Point mutations in a minibinder against Enterobacterales ORF5

The target was ORF5 from Enterobacterales, and the sequence used may represent one domain of the protein. Its binding site was a largely helical surface that mixed nonpolar, polar and charged side chains.

Target sequence: MACIDPTQLNKLRNLLDELSDTQATNAIYFSWGNTHQQIADMRNVTPVSVRKSLEEARKKMGLNSLDSLRSVVTTRVQVHIWLACSQLSMSCLQNQ

Starting binder, 64 residues: PPLEEMSSDELLDRVDRAIDEYERRNGLEEVVRQLRSVRERIRNADISDERRRAELIIMIRALQ

This is the structural model for those sequences.
Amino acid sequence: MACIDPTQLNKLRNLLDELSDTQATNAIYFSWGNTHQQIADMRNVTPVSVRKSLEEARKKMGLNSLDSLRSVVTTRVQVHIWLACSQLSMSCLQNQ
Amino acid sequence: PPLEEMSSDELLDRVDRAIDEYERRNGLEEVVRQLRSVRERIRNADISDERRRAELIIMIRALQ
């Protein structure tokens, strides 16, 4: 998964306004295919705290499973990313 | 009718029309392909009808 700068990560967290900043960050990393251990390593926390955070995120969003959490977070983030790509393409056309 | 009163099937049709309009305005073939893929992921997700409708409404509004 590609690394993004902190400003863009903050915009992505705002798409998940049901969640705390920590919950949104963990959920986004999780949606990118990272395991609980990988997220824990990236954030310098324990895998147990990551698991608890993801479970609370699941509950806040009314979802049945972590797979459902991954799906919903993925789709919401993907819409944003693809529309942002279209704005970059518009910018490139204007510079021609 | 208000989006909040529409069924999931009606909202899926509305997403399809929003994507078609986006394609007409912008052309961007790869973006359009990915938006259609997102639409299918929402349709097939193991989530409640209420959550599915909420996500579809979010997508429709983002495309407007």
């Amino acid at each position: 998964m590609a690394c993004i700068d902190p400003t863009q990560l903050n915009k992505l967290r705002n798409l998940l306004d049901e969640l705390s900043d920590t919950q949104a960050t963990n959920a986004i990393y999780f949606s990118w295919g990272n395991t609980h251990q990988q997220i824990a390593d990236m954030r310098n926390v324990t895998p147990v705290s990551v698991r608890k955070s993801l479970e609370e995120a699941r509950k806040k969003m009314g979802l049945n499973s972590l797979d459902s959490l991954r799906s919903v977070v993925t789709t919401r983030v993907q819409v944003h990313i693809w529309l942002a790509c279209s704005q970059l393409s518009m910018s490139c056309l204007q510079n021609q | 009718p208000p989006l909040e009163e529409m069924s999931s099937d009606e909202l899926l049709d509305r997403v399809d029309r929003a994507i078609d309009e986006y394609e007409r305005r912008n052309g961007l073939e790869e973006v359009v392909r990915q938006l259609r893929s997102v639409r299918e992921r929402i349709r097939n997700a193991d989530i409640s009808d209420e959550r599915r409708r909420a996500e579809l409404i979010i997508m429709i509004r983002a495309l407007q």

Most of the site lay between target S68 and M90, with L15, E18, K60, M61 and L63 also contributing. Binder helix 2 ran along target T75, Q78, V79 and W82, while helix 3 extended from target E18 and M61, past R76, to L83. All structures and binding effects described here were computed rather than measured. Each mutant was made from, and compared with, the best design so far, termed the incumbent.

1. The V38I mutant was assessed against the starting design, and its predicted binding was better. In binder helix 2, valine had rested against target T75 and V79. Isoleucine kept both and also reached Q78, suggesting that its extra carbon filled available space along the target helix. V38I was carried forward.

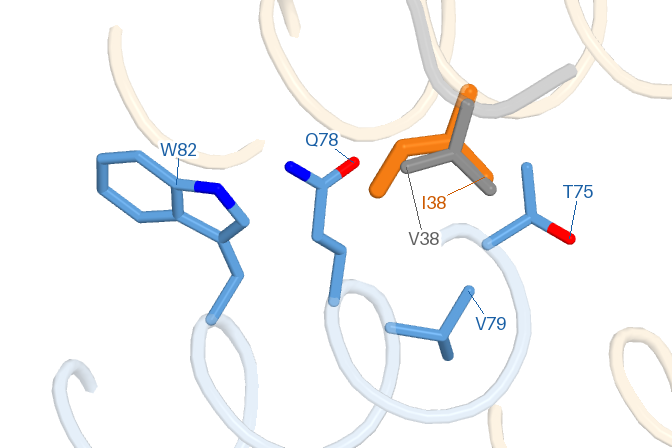
V38I beside target T75, Q78, V79 and W82, with the old side chain in gray, the new one in orange and target residues in blue. The close-ups each come from a single predicted structure, whose polar contacts are dashed; the text counts only contacts that most of the models share.

2. The Q34I mutant was expected to bind far more weakly than the incumbent. Both side chains lay against target W82 from helix 2, and binder A62 gained a contact with target H80, so the contacts did not explain the loss. The position may need a polar or more flexible side chain. Q34 was retained.

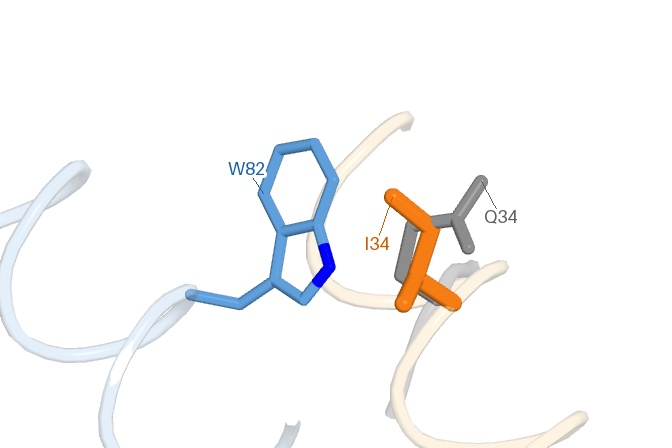
Q34I shown with target W82.

3. For I58W, the computed verdict was beneficial. Isoleucine in binder helix 3 had touched only target R76, whereas tryptophan spanned L15, R76 and V79. The broad indole ring probably covered enough nonpolar surface to outweigh losses elsewhere: the contact of binder I38 with target T75, and the backbone hydrogen bond from binder D46 to target S68. I58W joined V38I in the incumbent.

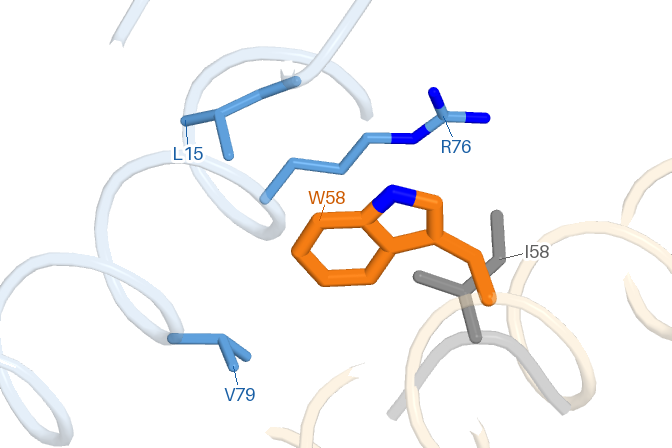
I58W among target L15, R76 and V79.

4. The A62W mutant was compared with the incumbent, and its modelled binding was far worse. Alanine in helix 3 had only grazed target V79 and L83, while tryptophan settled against L15. That new contact did not account for the decline, although so large a ring may have been hard to accommodate a turn away from binder W58. Alanine was kept.

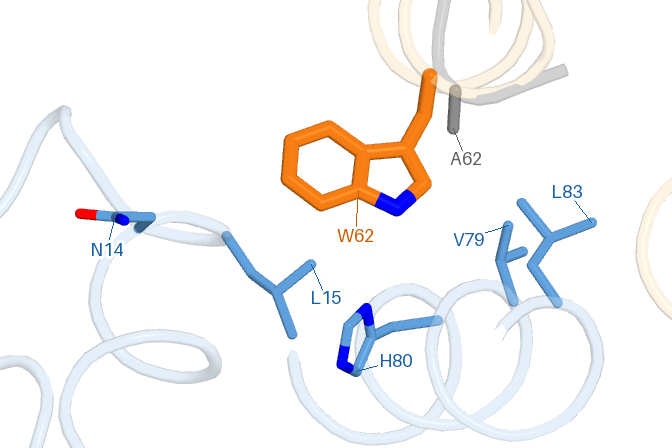
A62W with target N14, L15, V79, H80 and L83.

5. The A45M mutant was expected to bind more tightly than the incumbent. Alanine in this binder loop had made no consistent contact, but methionine reached target S71 and V72, and its length probably underlay the gain. Binder I38 also regained target T75 and binder D46 its hydrogen bond to target S68, although binder I42 slipped off T75. The incumbent became V38I/A45M/I58W.

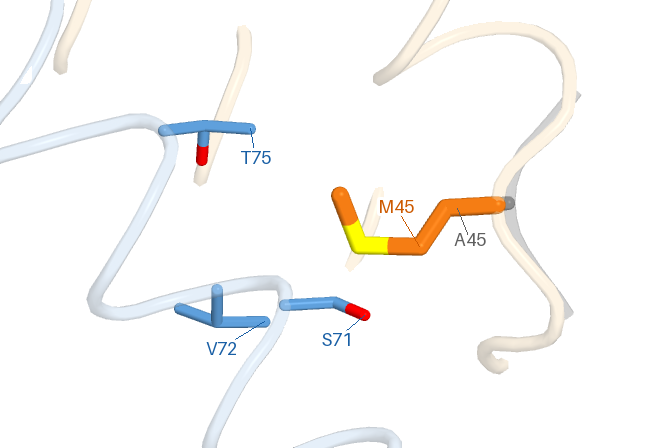
A45M near target S71, V72 and T75.

6. For L28R, the predicted effect was inconsequential. Leucine in the loop before binder helix 2 had leaned on target S86. Arginine kept that contact, reached M90, and formed hydrogen bonds to S89 and the S86 backbone. The cost of ordering and desolvating a long, charged side chain may have cancelled these additions. L28 stayed.

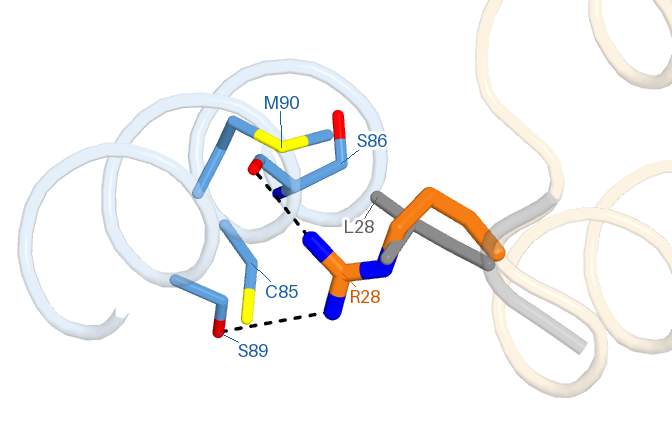
L28R alongside target C85, S86, S89 and M90.

7. The E55R mutant was evaluated against the incumbent, and its predicted binding was far worse. Glutamate in helix 3 had touched target V72 and formed a salt bridge with R76, despite lying near the similarly charged E18. The mutant could not be placed reliably on the target, so its contacts were uncertain. Replacing attraction to R76 with repulsion was a plausible cause, and E55 was retained.

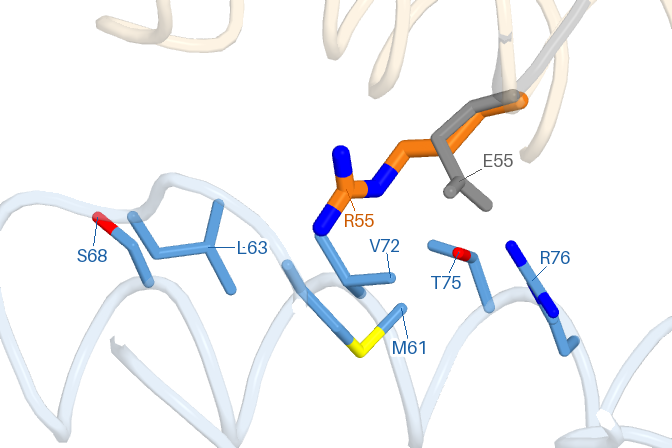
E55R superimposed on the earlier design's pose, with target M61, L63, S68, V72, T75 and R76.

8. The R61K mutant was expected to bind about as tightly as the incumbent. Neither arginine nor lysine at this helix 3 position engaged the target consistently. An exchange that preserved the positive charge outside the contact surface presumably left the interface undisturbed. It was not adopted.

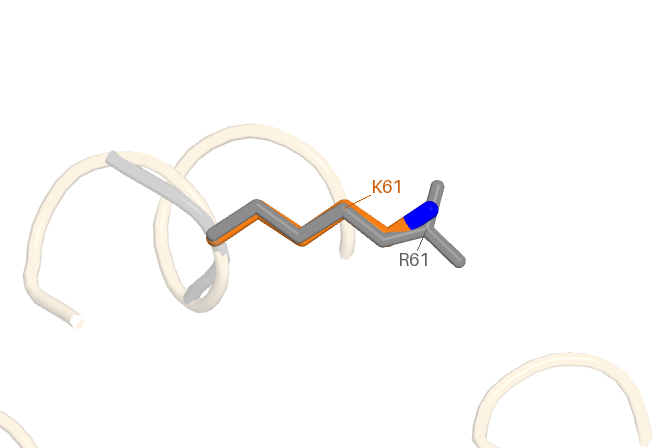
R61K, with no target residue near enough to be drawn.

9. For I42L, the computed verdict was neutral. Both isomers merely brushed target T75 from binder helix 2, which suggested that branching mattered little at such a marginal contact. The backbone hydrogen bond from binder D46 to target S68 disappeared without evident cost. I42 remained.

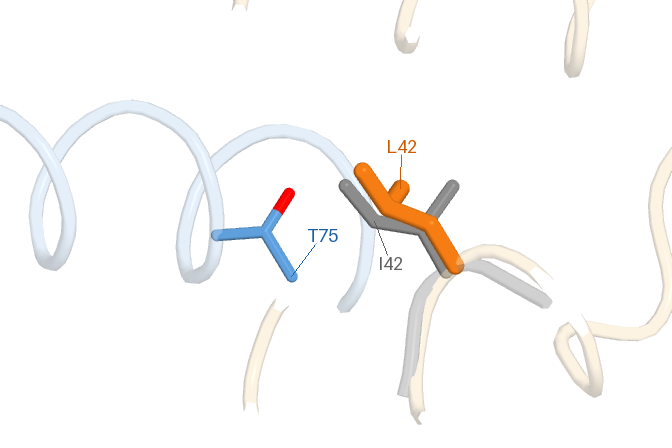
I42L shown with target T75.

10. The L28T mutant was set against the incumbent, and its modelled binding was equivalent. The shorter threonine gave up most of leucine's contact with target S86. Together with L28R, this implied that the loop position contributed little, since neither adding nor removing contacts shifted the prediction appreciably. Leucine was kept.

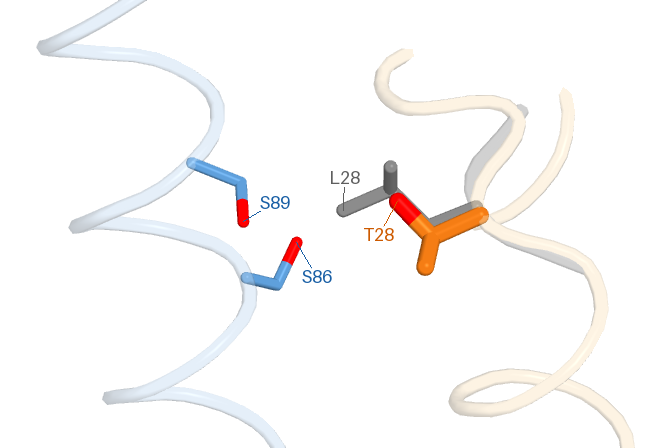
L28T near target S86 and S89.

11. The L63I mutant was expected to hold the target about as well as the incumbent. At the end of binder helix 3, leucine had sat against target L83, which isoleucine scarcely reached. Binder I42 meanwhile recovered its contact with target T75. Either the changes balanced or the L83 contact was of minor importance, and binder L63 was retained.

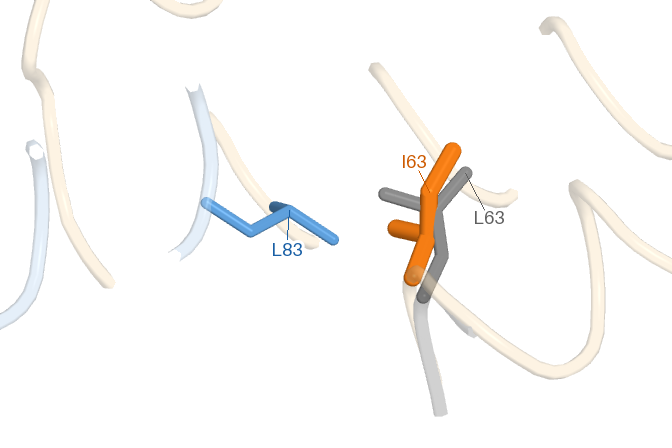
Binder L63I beside target L83.

12. For M45Q, the predicted effect was negligible. Methionine's nonpolar contacts with target S71 and V72 gave way to hydrogen bonds from glutamine to T75 and to both the side chain and backbone of S71. Binder I42 also returned to target T75. Polar bonding could apparently substitute for packing in this loop when the side chain had similar reach. M45 stayed in the incumbent.

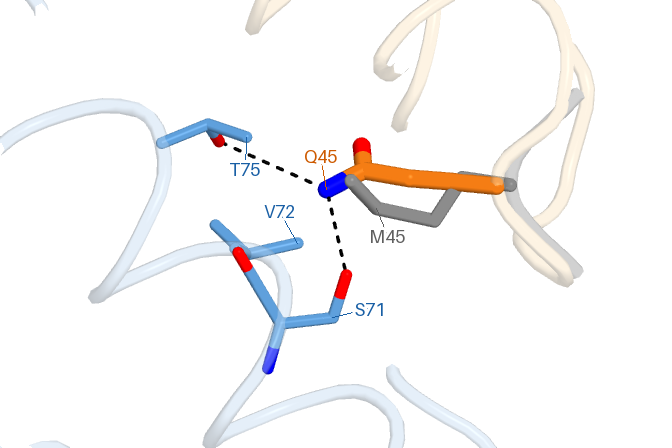
M45Q with target S71, V72 and T75.

13. The W58V mutant was assessed against the incumbent, and its computed binding was worse. Valine in helix 3 still met target R76 but lost L15 and V79. Elsewhere, binder L63 left target L83 and binder M45 gained target T75. Like the original isoleucine, valine seemed too small to span the patch covered by the indole ring. W58 was kept.

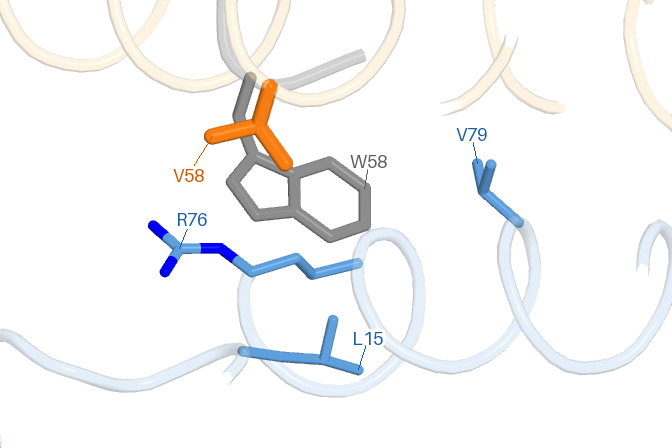
W58V among target L15, R76 and V79.

14. The M59F mutant was expected to bind about as tightly as the incumbent. Either side chain rested on target V79 from helix 3, and the aromatic ring found no new partner. Target T75 exchanged its contact with binder I38 for one with M45, and binder E55 no longer lay close to target E18. Both hydrophobic residues appeared adequate, and M59 remained.

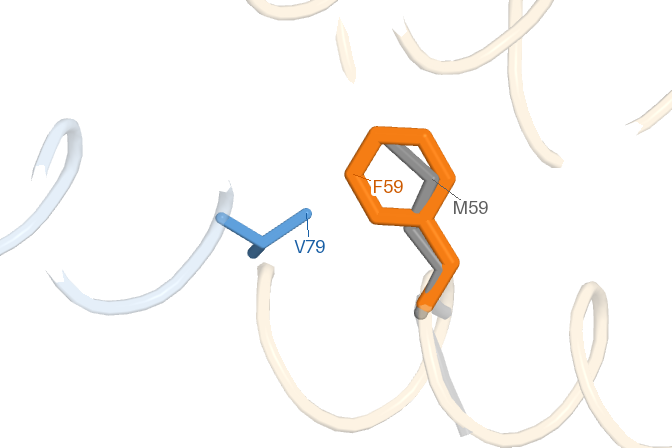
M59F next to target V79.

15. For Q34E, the modelled effect was inconsequential. Glutamate lay against target W82 as glutamine had, with no apparent penalty for its charge. Given the result for Q34I, this helix 2 position seemed to prefer a polar side chain of glutamine's shape to a β-branched hydrophobic one. The incumbent was unchanged.

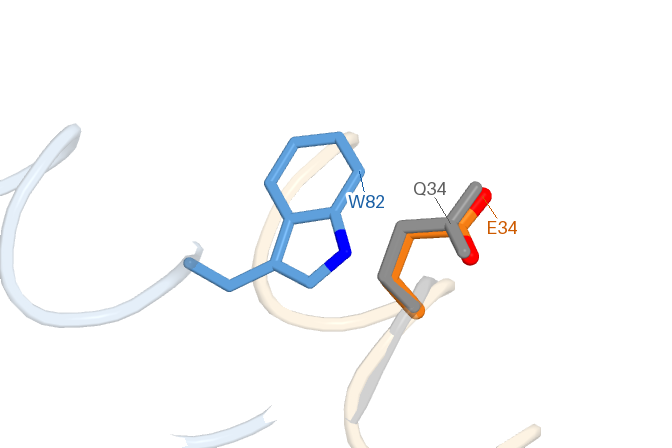
Q34E beside target W82.

16. The Y22D mutant was compared with the incumbent, and its predicted binding was equivalent. Tyrosine in binder helix 1 had contacted target L83 and formed a hydrogen bond to S86, whereas aspartate hardly reached either. As with the mutations at binder positions 28 and 63, this end of the interface appeared tolerant of change. Y22 was retained.

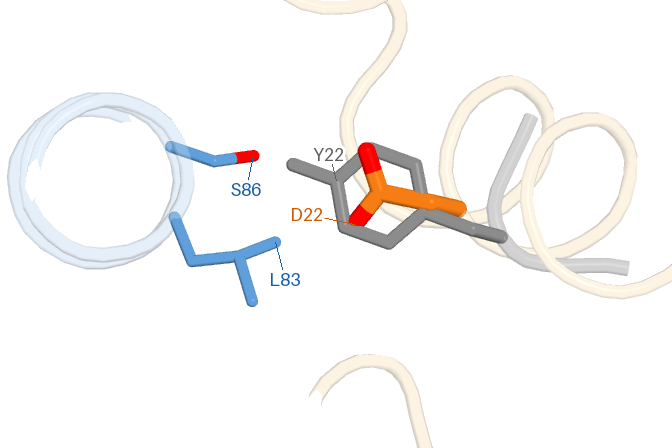
Y22D with target L83 and S86.

17. The R51D mutant was expected to bind far more weakly than the incumbent. Arginine in helix 3 had formed a salt bridge with target E18, donated a hydrogen bond to the M61 backbone, and lain across M61 and L63. Aspartate kept only the contact with target L63. Binder L63 also lost target L83, and binder E55 was no longer near target E18. A short, acidic side chain probably could replace neither arginine's reach nor its charge pairing, and R51 was kept.

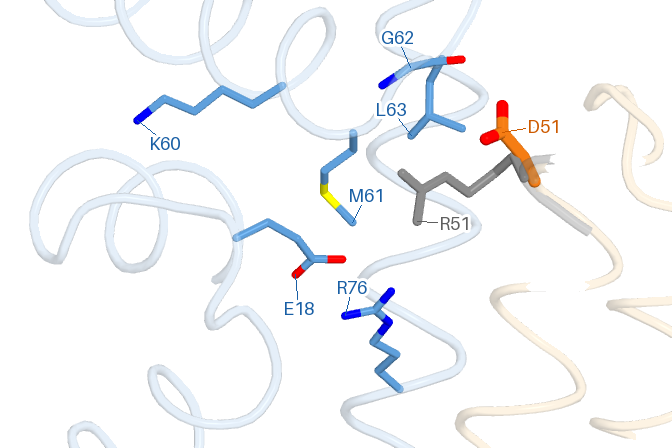
R51D with target E18, K60, M61, G62, L63 and R76.

18. For I38L, the computed verdict was neutral. Leucine in helix 2 preserved isoleucine's contacts with target T75, Q78 and V79, while binder L35 and I42 picked up target L83 and T75, respectively. Both isomers reached Q78 where valine had not, suggesting that size mattered more than branching. I38 remained.

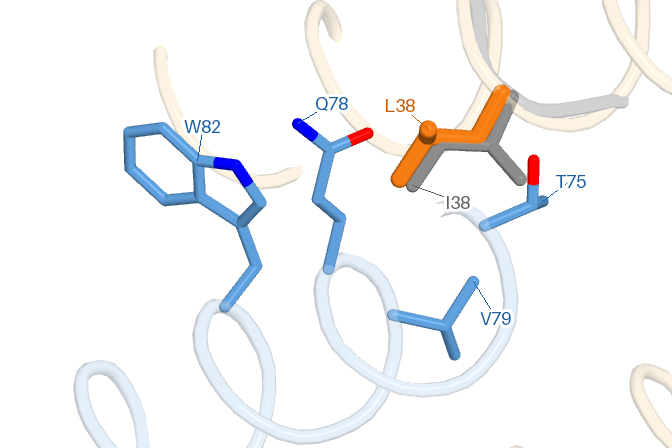
I38L alongside target T75, Q78, V79 and W82.

The best design overall was V38I/A45M/I58W. Its predicted binding was far better than that of the starting design, and its interface was modelled with confidence.

Final binder: PPLEEMSSDELLDRVDRAIDEYERRNGLEEVVRQLRSIRERIRNMDISDERRRAELIWMIRALQ

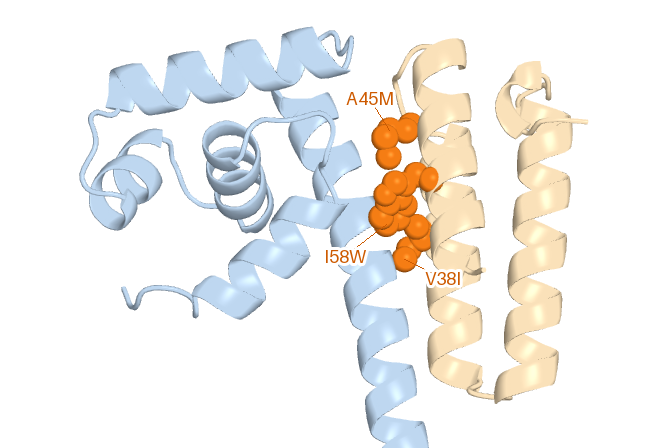
The whole final complex, with the target in pale blue, the binder in pale orange and the side chains changed by V38I/A45M/I58W as orange spheres.

Taken together, the predictions favored a binder that combined complementary charges with sufficient nonpolar bulk. On binder helix 3, they favored arginine at 51 opposite target E18, glutamate at 55 opposite target R76, and tryptophan at 58 across target L15, R76 and V79. Binder position 38 was best served by isoleucine or leucine against target T75, Q78 and V79. Position 45 called for a side chain long enough to reach target S71, either methionine or glutamine.

Binder positions 22, 28, 42, 59, 61 and 63 tolerated the substitutions tried without benefiting from them, and position 34 accepted glutamine or glutamate beside target W82. The predictions argued against reversing the charge at binder 51 or 55, shrinking the side chain at 58, placing tryptophan at 62, or putting isoleucine at 34.